# Designing a minibinder against hexulose-6-phosphate isomerase

The target is hexulose-6-phosphate isomerase from Spirochaetota, possibly a single domain of it: MSKLEKKIQKLLSQPNDIAYDELRYVLLGLGCVERNGGRGSHVVFVHSVTGERITVPVQKPVKRCYIVQVIKMFGLKEKYDEIAGRLS

The starting design is a minibinder of 69 residues: NDRAFQLFFLLEFIKKKKVSRSKKRRWLRYAKRLFRDFVRYVKRNGLKEYEKKIKSIKEFIEELEKKLQ

Folding the sequences together gives this model.
Amino acid sequence: MSKLEKKIQKLLSQPNDIAYDELRYVLLGLGCVERNGGRGSHVVFVHSVTGERITVPVQKPVKRCYIVQVIKMFGLKEKYDEIAGRLS
Amino acid sequence: NDRAFQLFFLLEFIKKKKVSRSKKRRWLRYAKRLFRDFVRYVKRNGLKEYEKKIKSIKEFIEELEKKLQ
């Protein structure tokens, strides 16, 4: 199981919080690029192919509501099971 | 590394996103470029552990190409 897959499983357990660098790792691994939010209080992640975007506050650790938002935006719960089936 | 998962995730996203067929074709073209680069990397580095995943990704791309004809 890859490092990215392990971290996605961690997100899917919906912890109370996660280190910013762990969430960043997942978002970059999904194909996002990191952009400044313009005021320094937030970071914007934009998917380089689809243009899907999420804004995450610069806080350490990152709260569960943003974890849930990432899961929903990328459909990770549904897609992870299907992807795991194709990889087997 | 993580490239195989990234490709599967992108292909699933293309399959399920409610957008125009032409936009899906454009995204698929990009995914195919990423796939070609991944295959090249795997072959250069002798990473035989990825051969099964490469076959699965190729089949998924072909599935989507047929649907987006």

The site is mostly helical. It brings together the target's N-terminal residues, the region around Leu30 and the C-terminal stretch from Phe74 to Leu87, bordered by strand and loop residues from His47 to Glu52.

Every structure and outcome here is computed, and none has been measured. Each candidate makes one or more substitutions in the baseline, the best binder so far, and is compared with it. The starting design is the first baseline.

## Helix 1 and the adjoining loop

The first candidate, E12Y in binder helix 1, is expected to make little difference. The starting design has no reliable modelled position on the target, and replacing its acid with an aromatic ring does not supply one. Glu12 stays.

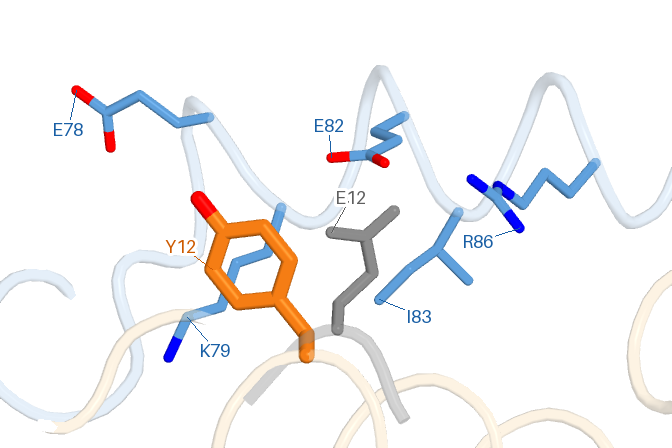
E12Y beside target Lys79, Glu82 and Ile83, with the old side chain gray, the new one orange and target residues blue. Throughout, dashed lines are the polar contacts of just the one model drawn; some don't hold up in repeat predictions, and the text doesn't count them.

E12L, at the same position, is expected to help. The binder now settles into a definite pose, with Leu12 against target Lys79, Glu82 and Ile83. Leucine plausibly suits a surface made of isoleucine and the carbon stems of charged side chains. Since tyrosine brings no gain, shape probably matters as well as the loss of charge. Leu12 enters the baseline.

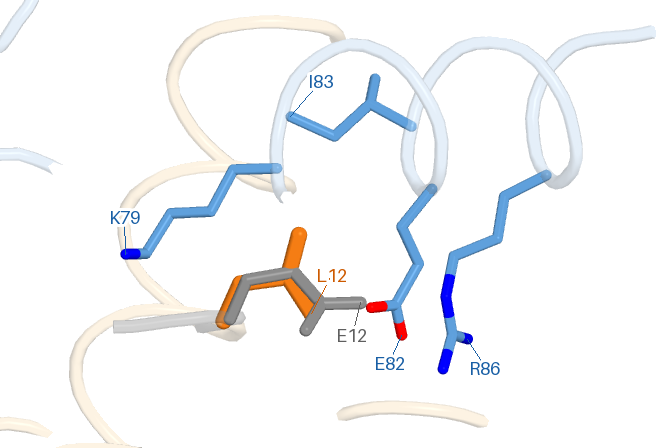
E12L with target Lys79, Glu82, Ile83 and Arg86.

In the loop after helix 1, K16V is expected to hurt. Lys16 forms a salt bridge with target Glu82, which valine cannot replace, and the pose becomes uncertain. This position seems to benefit from a charged partner for the target, so valine is dropped.

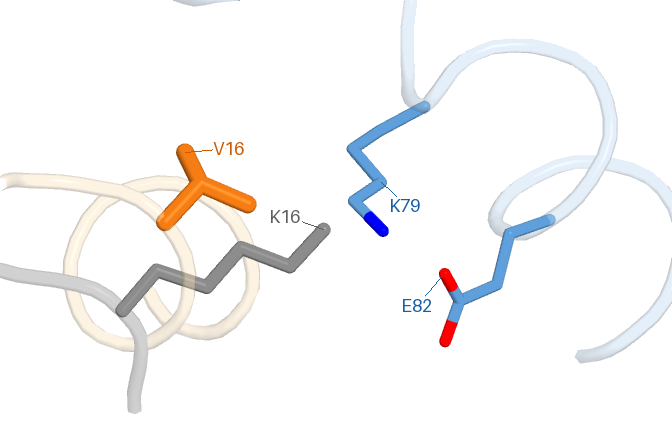
K16V near target Lys79 and Glu82.

The candidate D2Q/F5G/F9Y is expected to hurt badly. In the baseline, Asp2 hydrogen-bonds to target Ser2, Tyr25 and the Leu4 backbone. Phe5 rests on target Leu4, Glu5, Ile8, Tyr80 and Ile83, while Phe9 meets target Leu30, Phe74, Leu76, Lys79 and Ile83.

With the substitutions, no dependable pose remains. Glycine removes a ring and tends to loosen helices, tyrosine brings a hydroxyl into oily surroundings, and glutamine removes a charge. Any of these could contribute, and none is kept.

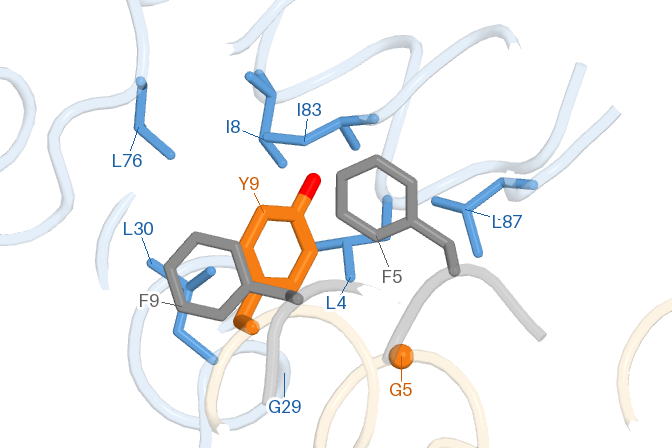
F9Y and F5G among target Leu4, Ile8, Leu30, Leu76 and Ile83.

Back in the loop, K16D is expected to help greatly. Reversing the charge switches partners: Lys16 pairs with target Glu82, whereas Asp16 lies against target Lys79 and forms a salt bridge with it. Binder Lys15 also loses an unfavorable approach to target Arg86. An acid probably suits this spot because it complements Lys79 and offsets the binder's lysine-rich loop. Asp16 is carried forward.

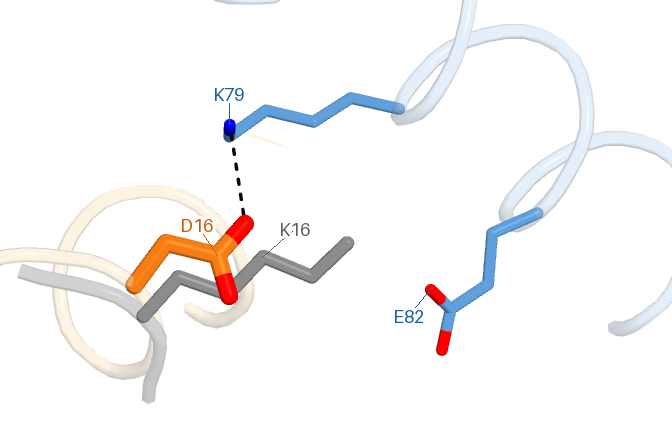
K16D with target Lys79 and Glu82.

## Helix 3 and the target's C-terminal end

K53H, in binder helix 3, is expected to be roughly neutral. Histidine touches target Leu87 as lysine does, and binder Lys52 gains a hydrogen bond to the backbone of target Ser88. An added contact need not mean a better design, and the baseline stands.

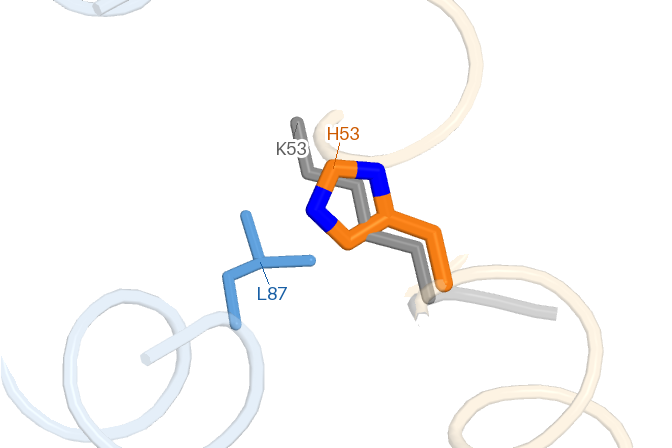
K53H next to target Leu87.

Little change is expected from Y50L either. Neither tyrosine nor leucine makes a lasting contact with the target from this part of helix 3, which may explain the tolerance. Tyr50 remains.

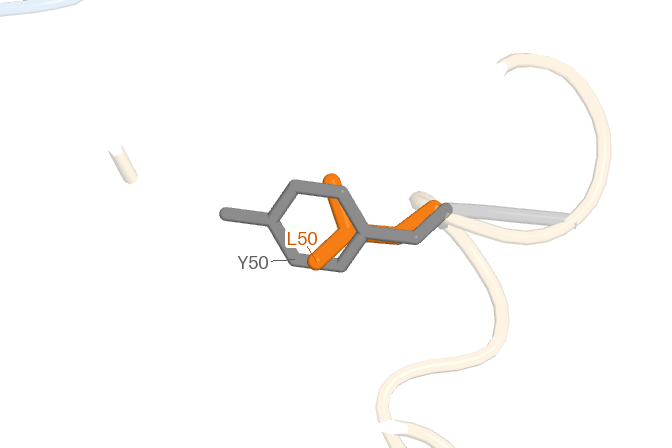
Y50L, with no target residue near enough to be drawn.

K53L is expected to hurt considerably. Leucine still touches target Leu87, a seemingly natural pairing. Elsewhere, binder Lys15 gains a salt bridge with target Glu82, but Gln6 leaves target Leu4 and Asp16 loses its packing against target Lys79. These shifts do not clearly explain so large a setback. Position 53 may prefer a side chain with a polar end, as lysine and histidine both have. The candidate is set aside.

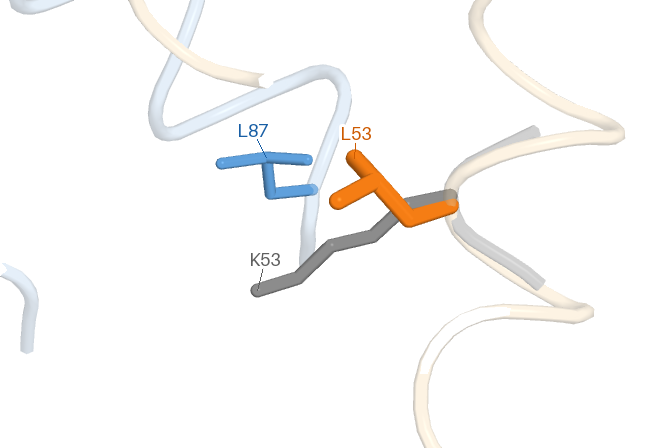
K53L next to target Leu87.

Further along helix 3, F60V is expected to help. Both side chains lie against target Arg86, and binder Phe9 loses contact with target Ile83, so the contacts offer no obvious reason for the gain. One possibility is that a less bulky side chain fits more easily beside the arginine. Val60 joins the baseline.

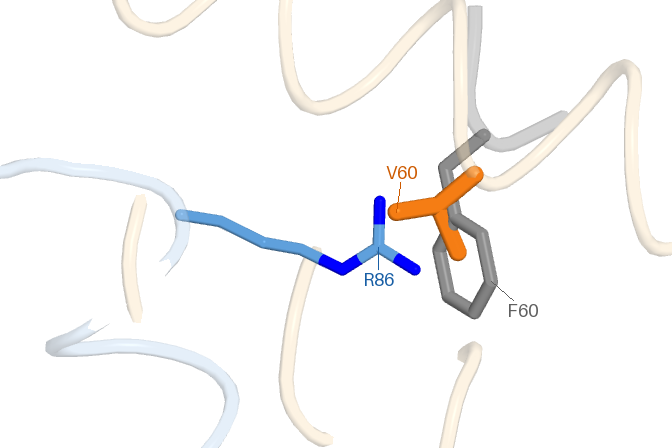
F60V against target Arg86.

S56A is expected to leave matters much as they are. Serine only grazes target Arg86, and alanine grazes both Arg86 and Leu87. Binder Lys52 gains packing and a backbone hydrogen bond with target Leu87, while Lys15 moves close to the like charge of target Arg86. These effects may cancel, and the baseline keeps serine.

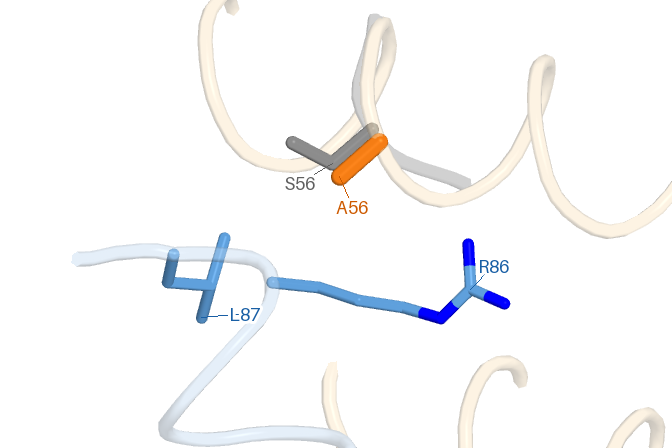
S56A near target Arg86 and Leu87.

## The aromatic face of helix 1 and the loop

For F13Y, no real change is expected. Tyrosine keeps phenylalanine's contacts with target His47, Thr50, Phe74 and Lys79, and its hydroxyl adds a hydrogen bond to target Glu52. That bond may only repay the cost of taking the hydroxyl out of water. Phe13 is retained.

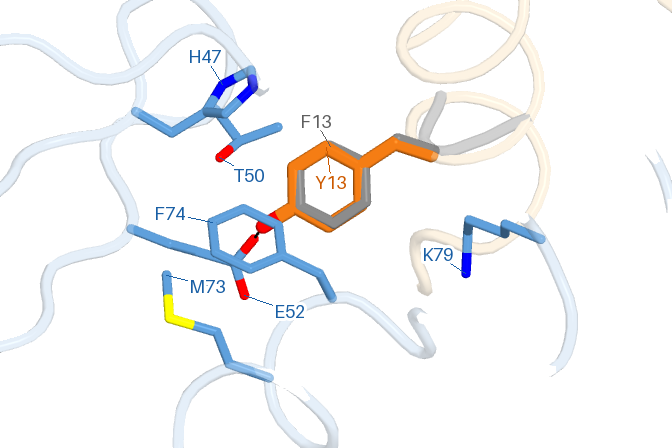
F13Y among target His47, Thr50, Glu52, Phe74 and Lys79.

The combination F5L/F8M/V60M is expected neither to help nor to hurt appreciably. Leu5 keeps target Leu4, Glu5 and Ile83 but gives up Ile8 and Tyr80. Met8 keeps target Ile83 and Leu87 but gives up Arg86, and Met60 touches Arg86 as valine does.

Binder Phe9 picks up target Ile8, Tyr80 and Ile83 while leaving Phe74, and Gln6 leaves target Leu4. The hydrophobic face appears able to repack around other nonpolar side chains, though opposing effects could be hidden within the combination. The baseline is unchanged.

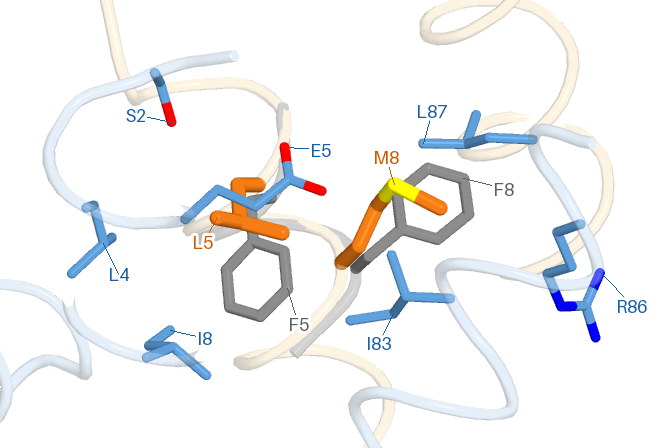
F5L and F8M with target Leu4, Glu5, Ile8, Ile83, Arg86 and Leu87.

Lengthening the loop's acid with D16E is expected to have little effect. Glutamate preserves the salt bridge with target Lys79, though it loses the packing there and approaches the like charge of target Glu82. Helix 1 contacts also rearrange, with Phe9 taking over target Ile8 from Phe5. The negative charge seems to matter more than its exact reach, and Asp16 stays.

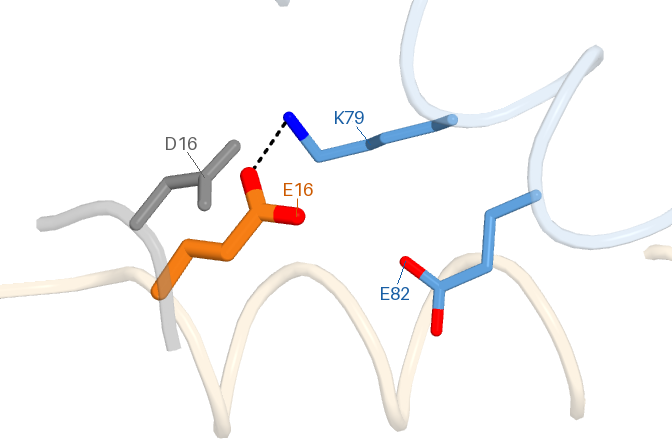
D16E with target Lys79 and Glu82.

## The center and flanks of the interface

N1Y/K53H/S56A is expected to help. At the binder's N-terminus, Tyr1 only brushes target Ser2, as asparagine does. His53 keeps the contact with target Leu87, and Ala56 now sits against target Arg86, which serine only skims. Binder Asp2 gains packing with target Tyr25 and Phe9 with target Ile8 and Ile83, while Phe5 leaves target Leu4 and Ile8 and Gln6 leaves Leu4.

K53H and S56A are each neutral when tried alone, and N1Y has no separate test, so the gain cannot be assigned to one substitution. All three enter the baseline.

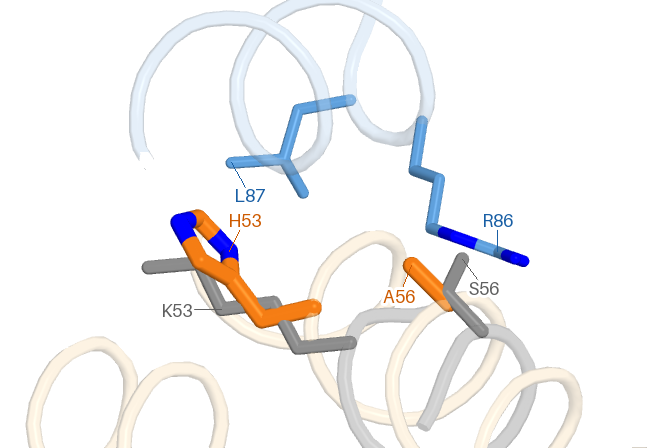
K53H and S56A beside target Arg86 and Leu87.

L12D is expected to hurt severely. Leucine's packing against target Lys79, Glu82 and Ile83 gives way to an uncertain pose, echoing the starting design with its Glu12. An acid here would probably face both the nonpolar Ile83 and the like charge of Glu82. Leu12 is kept.

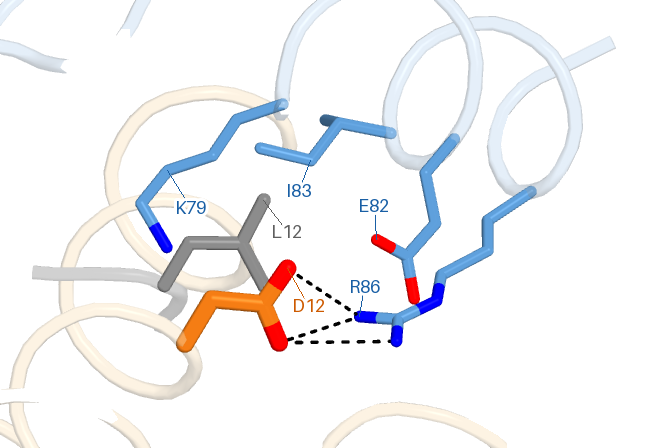
L12D with target Lys79, Glu82, Ile83 and Arg86.

The candidate F9K/K52I/E63I is expected to hurt a great deal. In the baseline, Phe9 nestles among target Ile8, Leu30, Lys79 and Ile83, Lys52 lightly touches target Leu87, and Glu63 forms a salt bridge with target Arg86. The candidate has no reliable placement. Putting a charge into a hydrophobic patch and removing a salt bridge are both plausible causes, but their effects cannot be separated. It is discarded.

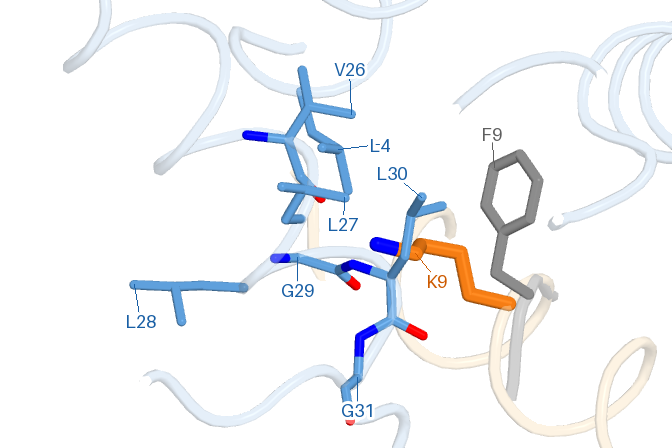
F9K, laid onto the earlier design's pose, near target Leu4, Gly29 and Leu30.

W27I/A56D/E59W is expected to hurt substantially. In binder helix 2, Trp27 covers target Ser48 and Val49, whereas isoleucine reaches only Val49. Asp56 merely grazes target Arg86, despite their opposite charges, and Trp59 makes no lasting contact in place of Glu59's salt bridge with that arginine.

Helix 1 shifts too, gaining contacts with target Leu4, Ile8 and Gly29 through Phe5 and Gln6 but losing others made by Asp2, Phe9 and Phe13. A weaker hold on both flanks may be responsible, though no substitution is isolated. The baseline stands.

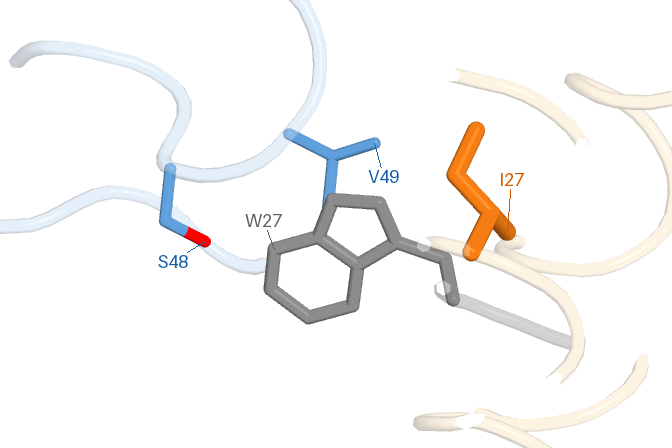
W27I beside target Ser48 and Val49.

## The whole interface

The best design carries N1Y/E12L/K16D/K53H/S56A/F60V. It has a confident modelled interface and is predicted to be far better than the start.

Its sequence is: YDRAFQLFFLLLFIKDKKVSRSKKRRWLRYAKRLFRDFVRYVKRNGLKEYEKHIKAIKEVIEELEKKLQ

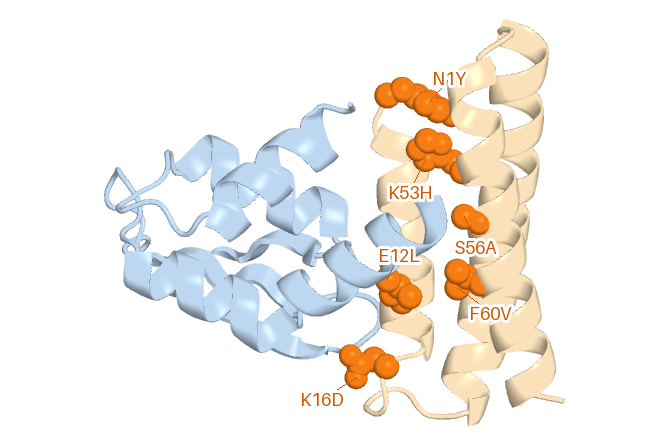
The final complex, with the target pale blue, the binder pale orange and side chains that differ from the start as orange spheres.

The predictions favor a hydrophobic face on binder helix 1. Phe5, Phe8, Phe9, Leu12 and Phe13 together cover target Ile8, Leu30, Phe74, Tyr80, Ile83 and Leu87, along with Lys79. Leucine is the preferred residue tried at position 12, and position 13 accepts either phenylalanine or tyrosine. Leucine at 5 and methionine at 8 are tolerated in combination.

Around this face, the predictions favor an acid at binder position 16, paired with target Lys79. The model also pairs binder Lys15 with target Glu82, Lys18 with target Glu52, and Glu59 and Glu63 with target Arg86. Binder Asp2 holds the target's N-terminal region, and Trp27 covers target Ser48 and Val49. These further contacts are sensible to preserve, although none is tested alone. On helix 3, valine is preferred to phenylalanine at 60, and lysine or histidine suits 53.

The predictions argue against an acid at binder position 12, valine at 16 and leucine at 53. Less certainly, because the evidence comes from combinations, they discourage glycine at 5, polar groups at 9, and removing the acids that meet target Arg86.